Target sequence (PTS sugar transporter subunit IIA): MESSIDLSKVFVKDAVVLDHEPFLNKDAMFDFMVDRFVQAGIVTDKQQYLDALQYREGLGSTYMGNFIALPHGKCDAVIQPGIGFCRCISPFQYESCGESGEVKYIFMLAIAGTQTGDEYMRVLAALAGLLAHYEFIDLVSKAKSYDEILEIIKEFKK

Starting binder sequence (a 64-residue minibinder): NDAEAAKRFLKIYRKAFKILGGGFGFTDEEIEEAIAKLLKKFKKYLKRKRKAKKKANGGEDDDD

Co-folded model of the target and the binder:
């Protein structure tokens, strides 16, 4: 009935990283963020999830513009849905499926193999809705902790 | 103005939705329904923000 979702329960604490050094490239960023998902227990097989990320990259760009990238992947090694976030202290060059641009904010979505299309639609609509509020990125650019990220998300639920 | 804010909202939302939804087989109807719901919610957000700004500025009447 209601299609709202509580994104604060989907953001993964151990995969929320603030003030990271810029990455050498997209693949270095993938390696780092997937390690975080593994440490959090969300991903049970690093290489399987990396393969899923690369498969998705082959389908089209994940570069959103405005310093934002939205990499994501679906596989059975993802045992529950999760969103990781990384804010770099300065941007790095992000190449994705023929597009290139500077990225400072990464939202990586781990999609469980058992997650239905309807379940994923709710997550993507909620995240896309947050990203469409111009104040959201401004606030997350200044957040000092995971708890502040969650508070910002809660403010935009209303 | 609100019309320009809604236009930017739709542009950003459509791009984010295209990126995140690519390859997952959503119908055009499902996508447009989600967009319409979020746009309605976003317009309510803009109205609340405008009212809060007026209250912070001393509650002046709005002639616009």
């Amino acid at each position: 009935m209601e299609s709202s979702i509580d994104l604060s329960k989907v953001f993964v604490k151990d995969a929320v990283v603030l003030d990271h050094e810029p990455f050498l490239n997209k693949d270095a960023m993938f390696d780092f963020m997937v390690d975080r998902f593994v440490q959090a227990g969300i991903v049970t097989d690093k290489q399987q999830y990396l393969d899923a990320l690369q498969y998705r990259e082959g389908l089209g760009s994940t570069y959103m513009g405005n310093f934002i990238a939205l990499p994501h992947g679906k596989c059975d090694a993802v045992i529950q849905p999760g969103i990781g976030f990384c804010r770099c202290i300065s941007p790095f060059q992000y190449e994705s499926c023929g597009e290139s641009g500077e990225v400072k904010y990464i939202f990586m979505l781990a999609i469980a193999g058992t997650q239905t299309g309807d379940e994923y639609m709710r997550v993507l609509a909620a995240l896309a809705g947050l990203l469409a509020h111009y104040e959201f990125i401004d606030l997350v650019s200044k957040a000092k902790s995971y708890d502040e990220i969650l508070e910002i998300i809660k403010e935009f639920k209303k | 103005n609100d019309a320009e804010a809604a236009k930017r909202f739709l542009k950003i939302y459509r791009k984010a939705f295209k990126i995140l939804g690519g390859g997952f087989g959503f119908t055009d109807e499902e996508i447009e329904e989600a967009i319409a719901k979020l746009l309605k919610k976003f317009k309510k957000y803009l109205k609340r923000k405008r009212k809060a700004k007026k209250k912070a500025n001393g509650g002046e009447d709005d002639d616009d």

The site centred on a largely nonpolar helical stretch of the target from Gly117 to Ala132. Target Arg56, Met64, Leu70 and His72 lined an adjoining surface, and His133, Glu135 and the C-terminus formed an outer edge. The binder met this site with two helices and the loop between them. All structures and outcomes described here were computed, and none was measured experimentally. Each variant was compared with the current lead, initially the starting binder.

Lys37Arg/Arg48Gly was predicted to leave binding about the same. Neither residue, both on binder helix 2, had held a steady target contact. Afterwards Arg37 only grazed target Met1 and Gly48 remained unengaged, so little changed at the interface.

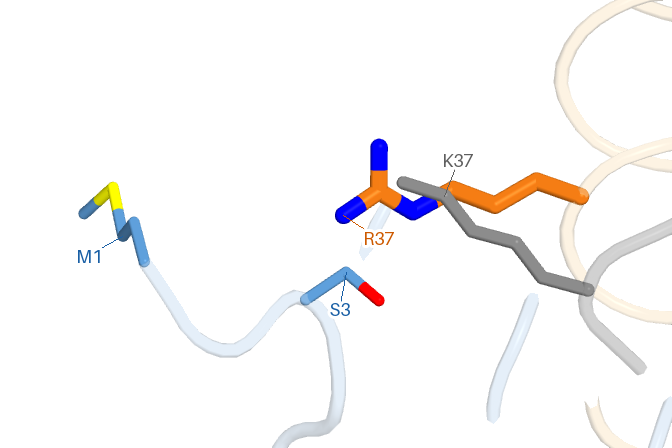
Binder Lys37Arg is shown with target Met1 and Ser3, with the old side chain in gray, the new one in orange and target residues in blue. Each close-up shows one of several predicted models, with close polar atoms joined by dashes; the text counts only contacts that most of the models share.

With Lys41Glu, the binder was expected to hold the target much as the current lead did. This helix 2 lysine had only brushed target Lys158, and glutamate made no steady contact. The position was probably too peripheral for a charge reversal to matter.

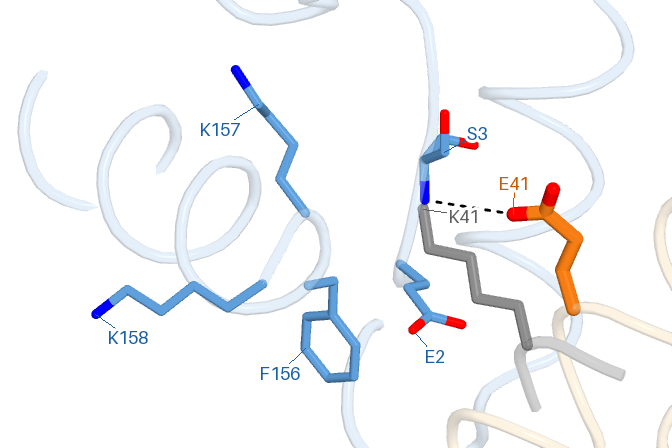
Binder Lys41Glu is shown with target Glu2, Ser3, Phe156, Lys157 and Lys158.

Ile12Val/Arg48Phe made no appreciable difference to predicted binding. On helix 1, the shorter valine still rested against target Ala132, while Phe48 found no steady partner. Binder Tyr45 lost its hydrogen bond to target Glu135 and its contact with Phe156, at no evident net cost.

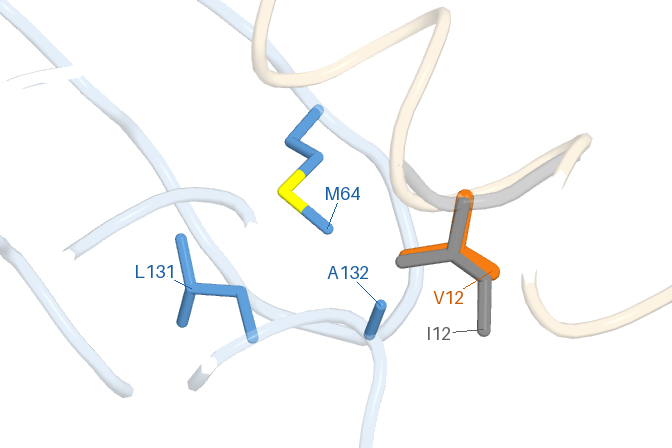
Binder Ile12Val is shown with target Met64, Leu131 and Ala132.

Variant Leu20Tyr/Gly21Phe showed a large loss in computed affinity. At the end of helix 1, Leu20 had nestled among target Leu70, His72, Leu109 and Leu124, with its backbone hydrogen-bonded to Tyr120, while binder Gly21 lay just within reach of target Leu124. The variant could not be placed reliably on the target. Two aromatic rings may have overfilled this region, although neither edit could be blamed individually.

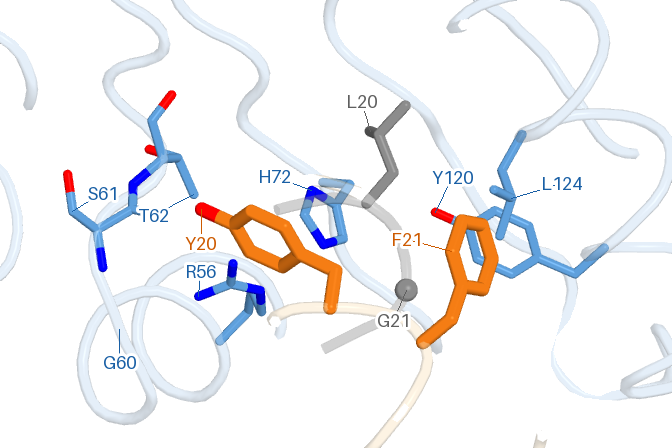
Binder Leu20Tyr/Gly21Phe is laid onto the earlier design's pose, with target residues including Arg56, His72, Tyr120 and Leu124.

For Tyr45His, modelled binding held steady. The helix 2 tyrosine had lain against target His133 and Phe156 and hydrogen-bonded to Glu135, whereas histidine merely skimmed target Lys158. These interactions at the edge of the site therefore seemed to contribute little.

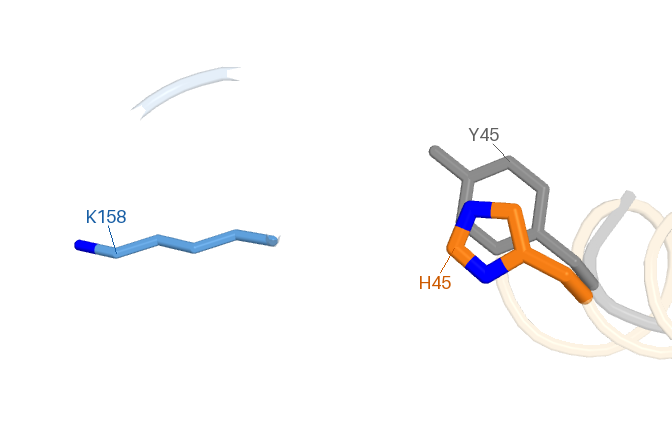
Binder Tyr45His is shown with target Lys158, with the old binder laid onto the new pose.

The Ala16Gly binder was predicted to bind about as tightly as the current lead. Removing this helix 1 methyl group reduced packing against target Met64 and Ala128 to glancing contact. Binder Phe9 and Phe24 reached target His133 and Gly117, respectively, while binder Leu38 left target Ala125. These small adjustments may have balanced out.

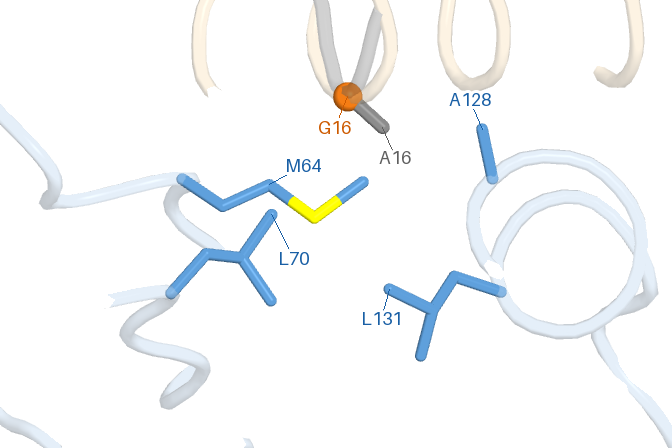
Binder Ala16Gly is shown with target Met64, Leu70, Ala128 and Leu131.

Ile12Val alone had essentially no effect on computed binding. Both branched, nonpolar side chains reached target Ala132, suggesting that the extra carbon of isoleucine was dispensable.

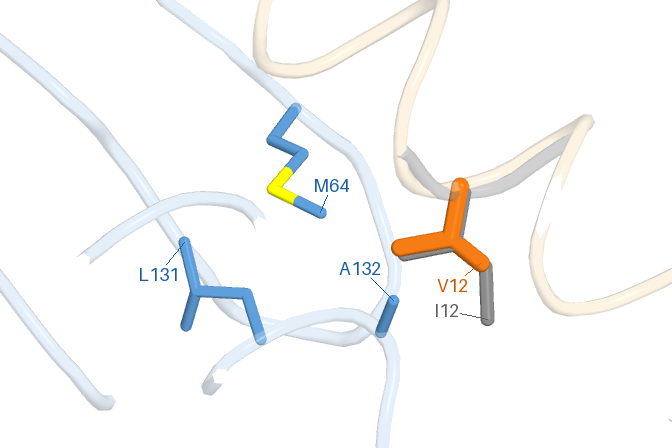
Binder Ile12Val is shown beside target Met64, Leu131 and Ala132.

Variant Phe26Tyr showed little change in predicted affinity. In the binder loop, phenylalanine had covered target Gly117, Tyr120, Met121 and Leu124. Tyrosine retained the Met121 packing and hydrogen-bonded to the Gly117 backbone, while binder Tyr45 lost contact with target Phe156. The new polar interaction may have offset the reduced packing.

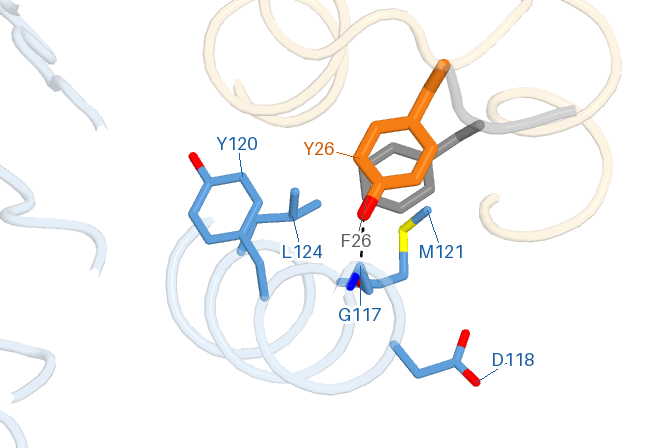
Binder Phe26Tyr is shown with target Gly117, Asp118, Tyr120, Met121 and Leu124.

For Phe24Tyr, binding was predicted to hold. Either ring at this loop position lay against target His72, Lys74, Ile111 and Tyr120. These partly polar surroundings apparently accommodated the hydroxyl without gaining anything from it.

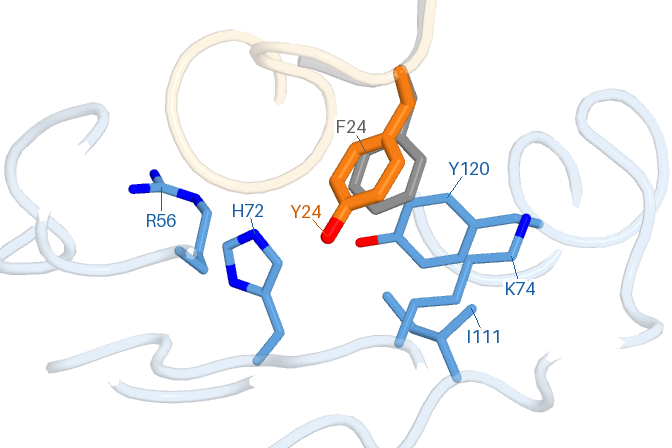
Binder Phe24Tyr is shown with target Arg56, His72, Lys74, Ile111 and Tyr120.

With Ile19Leu/Tyr45Phe, the binder was expected to bind more loosely. Ile19 on helix 1 had fitted against target Thr62, Met64 and Leu70, with its backbone hydrogen-bonded to Arg56 and His72. The variant's placement was too uncertain to assign new contacts. Because position 45 had already tolerated histidine, altered branching at position 19 was the likelier cause, but that edit was not examined alone.

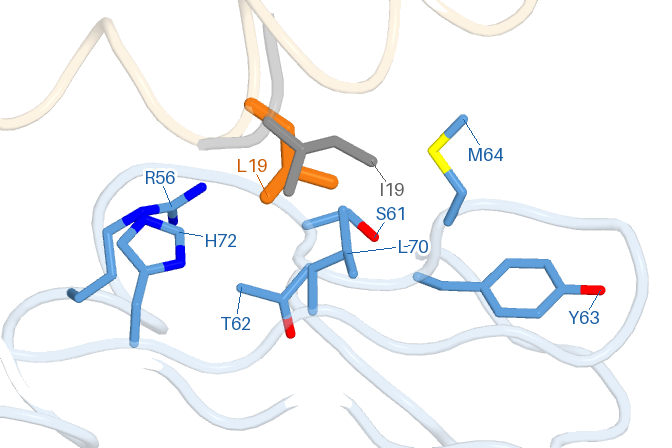
Binder Ile19Leu is shown with target residues including Arg56, Thr62, Met64, Leu70 and His72.

Gly21Thr improved predicted binding, and this variant became the current lead. Where glycine had scarcely reached target Leu124, threonine packed against it. Binder Phe9, Tyr13 and Phe17 also gained contacts with target His133, Ala132 and Ala128, respectively, although binder Leu20 lost its packing against target His72 and Leu109 and its backbone hydrogen bond to Tyr120. A compact side chain probably filled spare room at the end of helix 1 and adjusted how the helix sat.

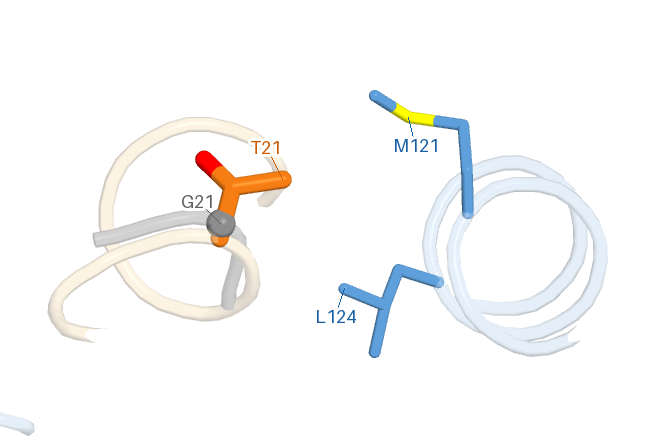
Binder Gly21Thr is shown with target Met121 and Leu124.

Variant Phe9Asn showed a loss in computed affinity. The helix 1 phenylalanine had spanned target Ala132 and His133, whereas asparagine reached only Ala132. A small polar amide was probably a poorer cover for this surface than a broad nonpolar ring.

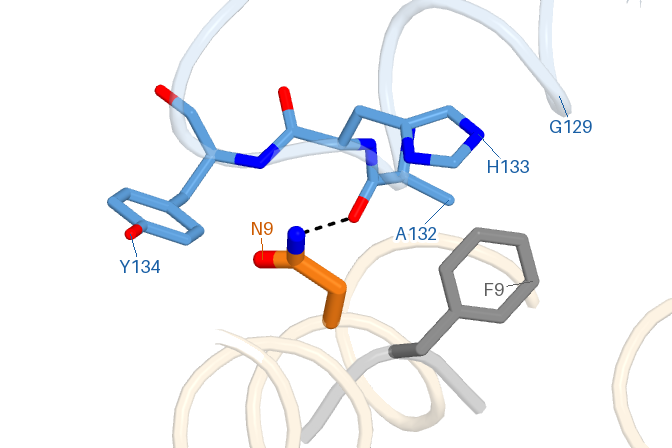
Binder Phe9Asn is shown with target Gly129, Ala132, His133 and Tyr134.

For Gly22Pro, modelled binding improved greatly, and the edit was carried forward with Gly21Thr. At the start of the loop, a glycine backbone hydrogen bond to target Arg56 gave way to proline packing against target Leu59. Binder Leu20 recovered its packing with target His72 and Leu109 and its backbone hydrogen bond to Tyr120, while losing one to His72. Target Met64 lost its hydrogen bond from binder Lys15 and its contact with binder Ala16. Proline restricts the backbone, and may have held the turn in a shape that seated Leu20 well.

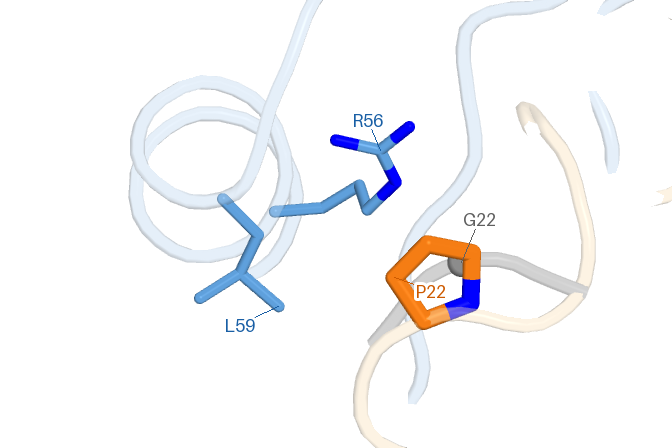
Binder Gly22Pro is shown with target Arg56 and Leu59.

The Thr27Ser/Leu38Ala binder was predicted to bind more tightly and became the current lead. Loop position 27 had no steady target contact before or after, and shortening Leu38 on helix 2 removed its contact with target Ala125. Binder Tyr13 now hydrogen-bonded to the Ala125 backbone, binder Ala16 and Phe26 regained target Met64 and Leu124, respectively, and binder Pro22 left target Leu59. The benefit thus appeared indirect and could not be assigned to either edit. It also suggested that the value of Pro22 did not depend on touching Leu59.

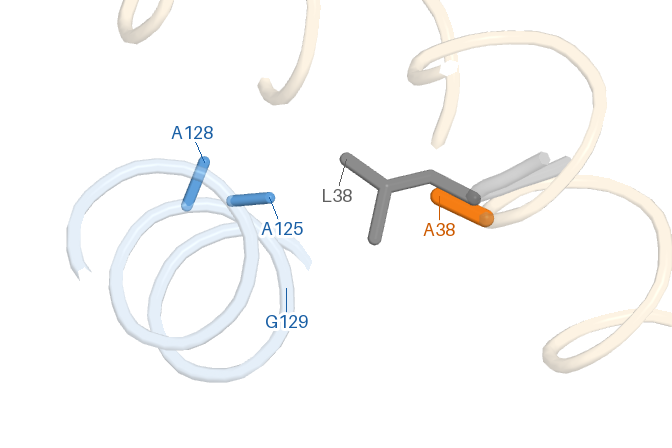
Binder Leu38Ala is shown with target Ala125, Ala128 and Gly129.

Phe26Val severely impaired predicted binding. The loop phenylalanine had bridged target Gly117, Tyr120, Met121 and Leu124, but valine kept only Met121. New outlying contacts, from binder Arg8 to target Tyr134 and from binder Tyr45 to target Glu135 and Phe156, did not compensate. Given the earlier tolerance of tyrosine, this position seemed to need the reach and flat face of an aromatic ring.

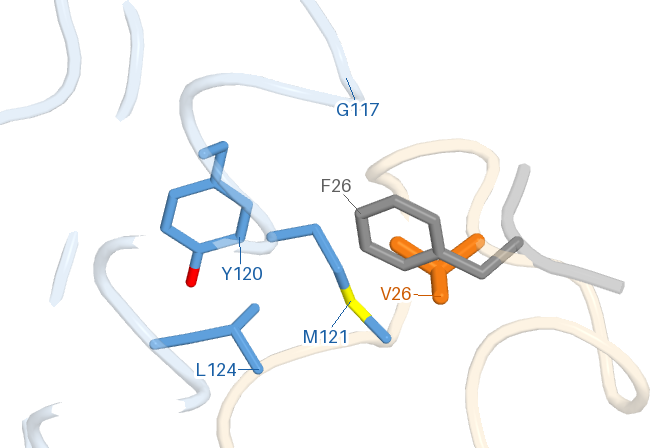
Binder Phe26Val is shown with target Gly117, Tyr120, Met121 and Leu124.

Variant Ala16Trp/Phe26Leu showed a large drop in computed affinity. Tryptophan hydrogen-bonded to the target Met64 backbone and contacted Met64, Ile68 and Leu131, but no longer Ala128, while binder Leu26 retained only target Met121. The binder shifted, drawing its Lys15 away from target Met64 and its Phe17 away from target Leu124 and Ala128. Bulk at position 16 may have displaced helix 1, although losing the ring at position 26 could also have accounted for the result.

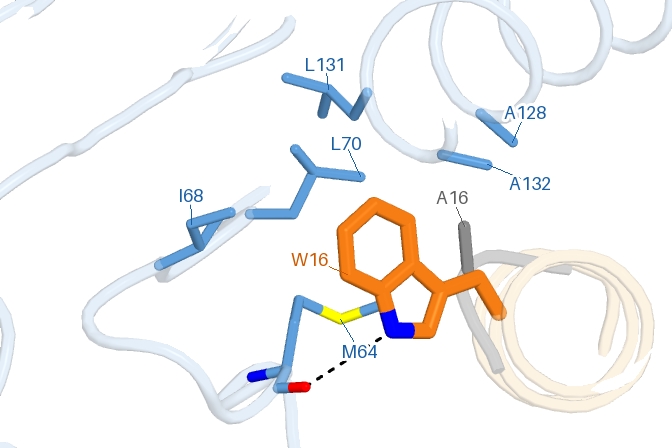
Binder Ala16Trp is shown with target residues including Met64, Ile68, Ala128 and Leu131.

For Tyr13Gly, predicted binding stayed about level. This helix 1 tyrosine had hydrogen-bonded to the target Ala125 backbone and covered Ala128, Gly129 and Ala132, a surface that glycine only grazed. Binder Phe17 also lost target Met121. In possible compensation, binder Phe9 reached target Gly129, and binder Tyr45 engaged target Glu135 and Phe156.

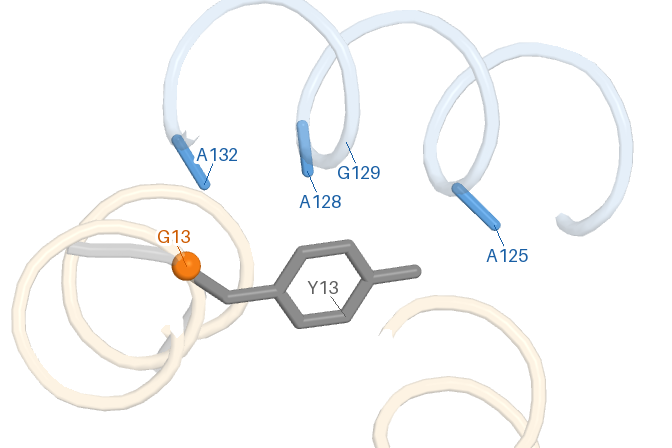
Binder Tyr13Gly is shown with target Ala125, Ala128, Gly129 and Ala132.

With Tyr13Met/Phe42Thr, the binder was expected to hold the target less tightly. Methionine kept contact with target Ala128 and Ala132 but lacked the tyrosine's hydrogen bond. On helix 2, threonine only brushed target His133, against which Phe42 had packed. Binder Phe9 gained target His133, and binder Phe26 lost target Leu124. Since position 13 had tolerated glycine, loss of the Phe42 ring was the more plausible cause, though a poor fit of methionine could not be excluded.

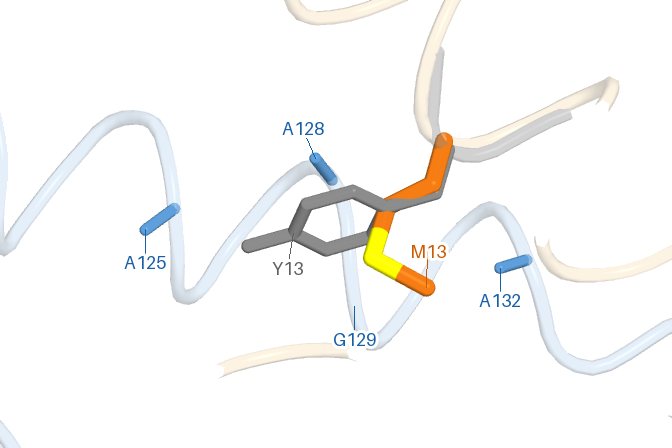
Binder Tyr13Met is shown with target Ala125, Ala128, Gly129 and Ala132.

Tyr13Ala made little difference to modelled binding. Alanine gave up the tyrosine's hydrogen bond and made only light contact with target Ala128 and Ala132. As with glycine, binder Phe9 and Tyr45 gained target Gly129 and Phe156, respectively, and binder Phe17 lost target Met121. Despite its extensive contacts, the tyrosine again appeared replaceable by a small residue.

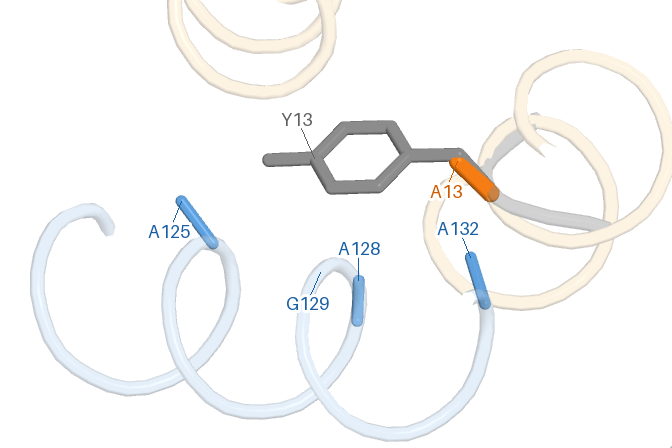
Binder Tyr13Ala is shown with target Ala125, Ala128, Gly129 and Ala132.

The best design overall carried Gly21Thr/Gly22Pro/Thr27Ser/Leu38Ala. It was predicted to bind far better than the starting binder, and its interface was modelled with confidence.

Final binder sequence: NDAEAAKRFLKIYRKAFKILTPGFGFSDEEIEEAIAKALKKFKKYLKRKRKAKKKANGGEDDDD

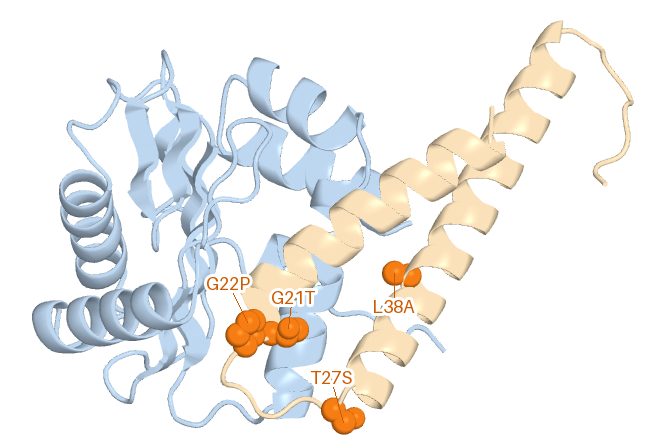
The whole final complex is shown with the target in pale blue, the binder in pale orange and the side chains that differ from the start as orange spheres.

Taken together, the predictions favored an interface carried by the end of helix 1 and the adjoining loop. The clearest preferences in the binder were a compact threonine at position 21 against target Leu124, proline at position 22, and an aromatic ring at position 26 beside target Gly117 and Met121. Phenylalanine and tyrosine served about equally there, as they did at position 24 near target Lys74, Ile111 and Tyr120. Binder Ile19 and Leu20 combined aliphatic packing around target Leu70 with backbone hydrogen bonds and appeared worth preserving, although both were edited only in pairs. Further along the site, near target Ala132 and His133, the predictions favored phenylalanine at binder position 9 and, less certainly, at position 42. Binder Ser27 and Ala38 were favored as a pair.

The changes to avoid in the binder, according to the predictions, were a small aliphatic residue at position 26, a small polar one at position 9, aromatic rings at positions 20 and 21 together, and the pairs Ala16Trp/Phe26Leu, Ile19Leu/Tyr45Phe and Tyr13Met/Phe42Thr. Small residues sufficed at binder positions 13 and 16, as did valine at position 12, and the peripheral helix 2 positions 37, 41, 45 and 48 accepted quite different side chains with little change in predicted affinity.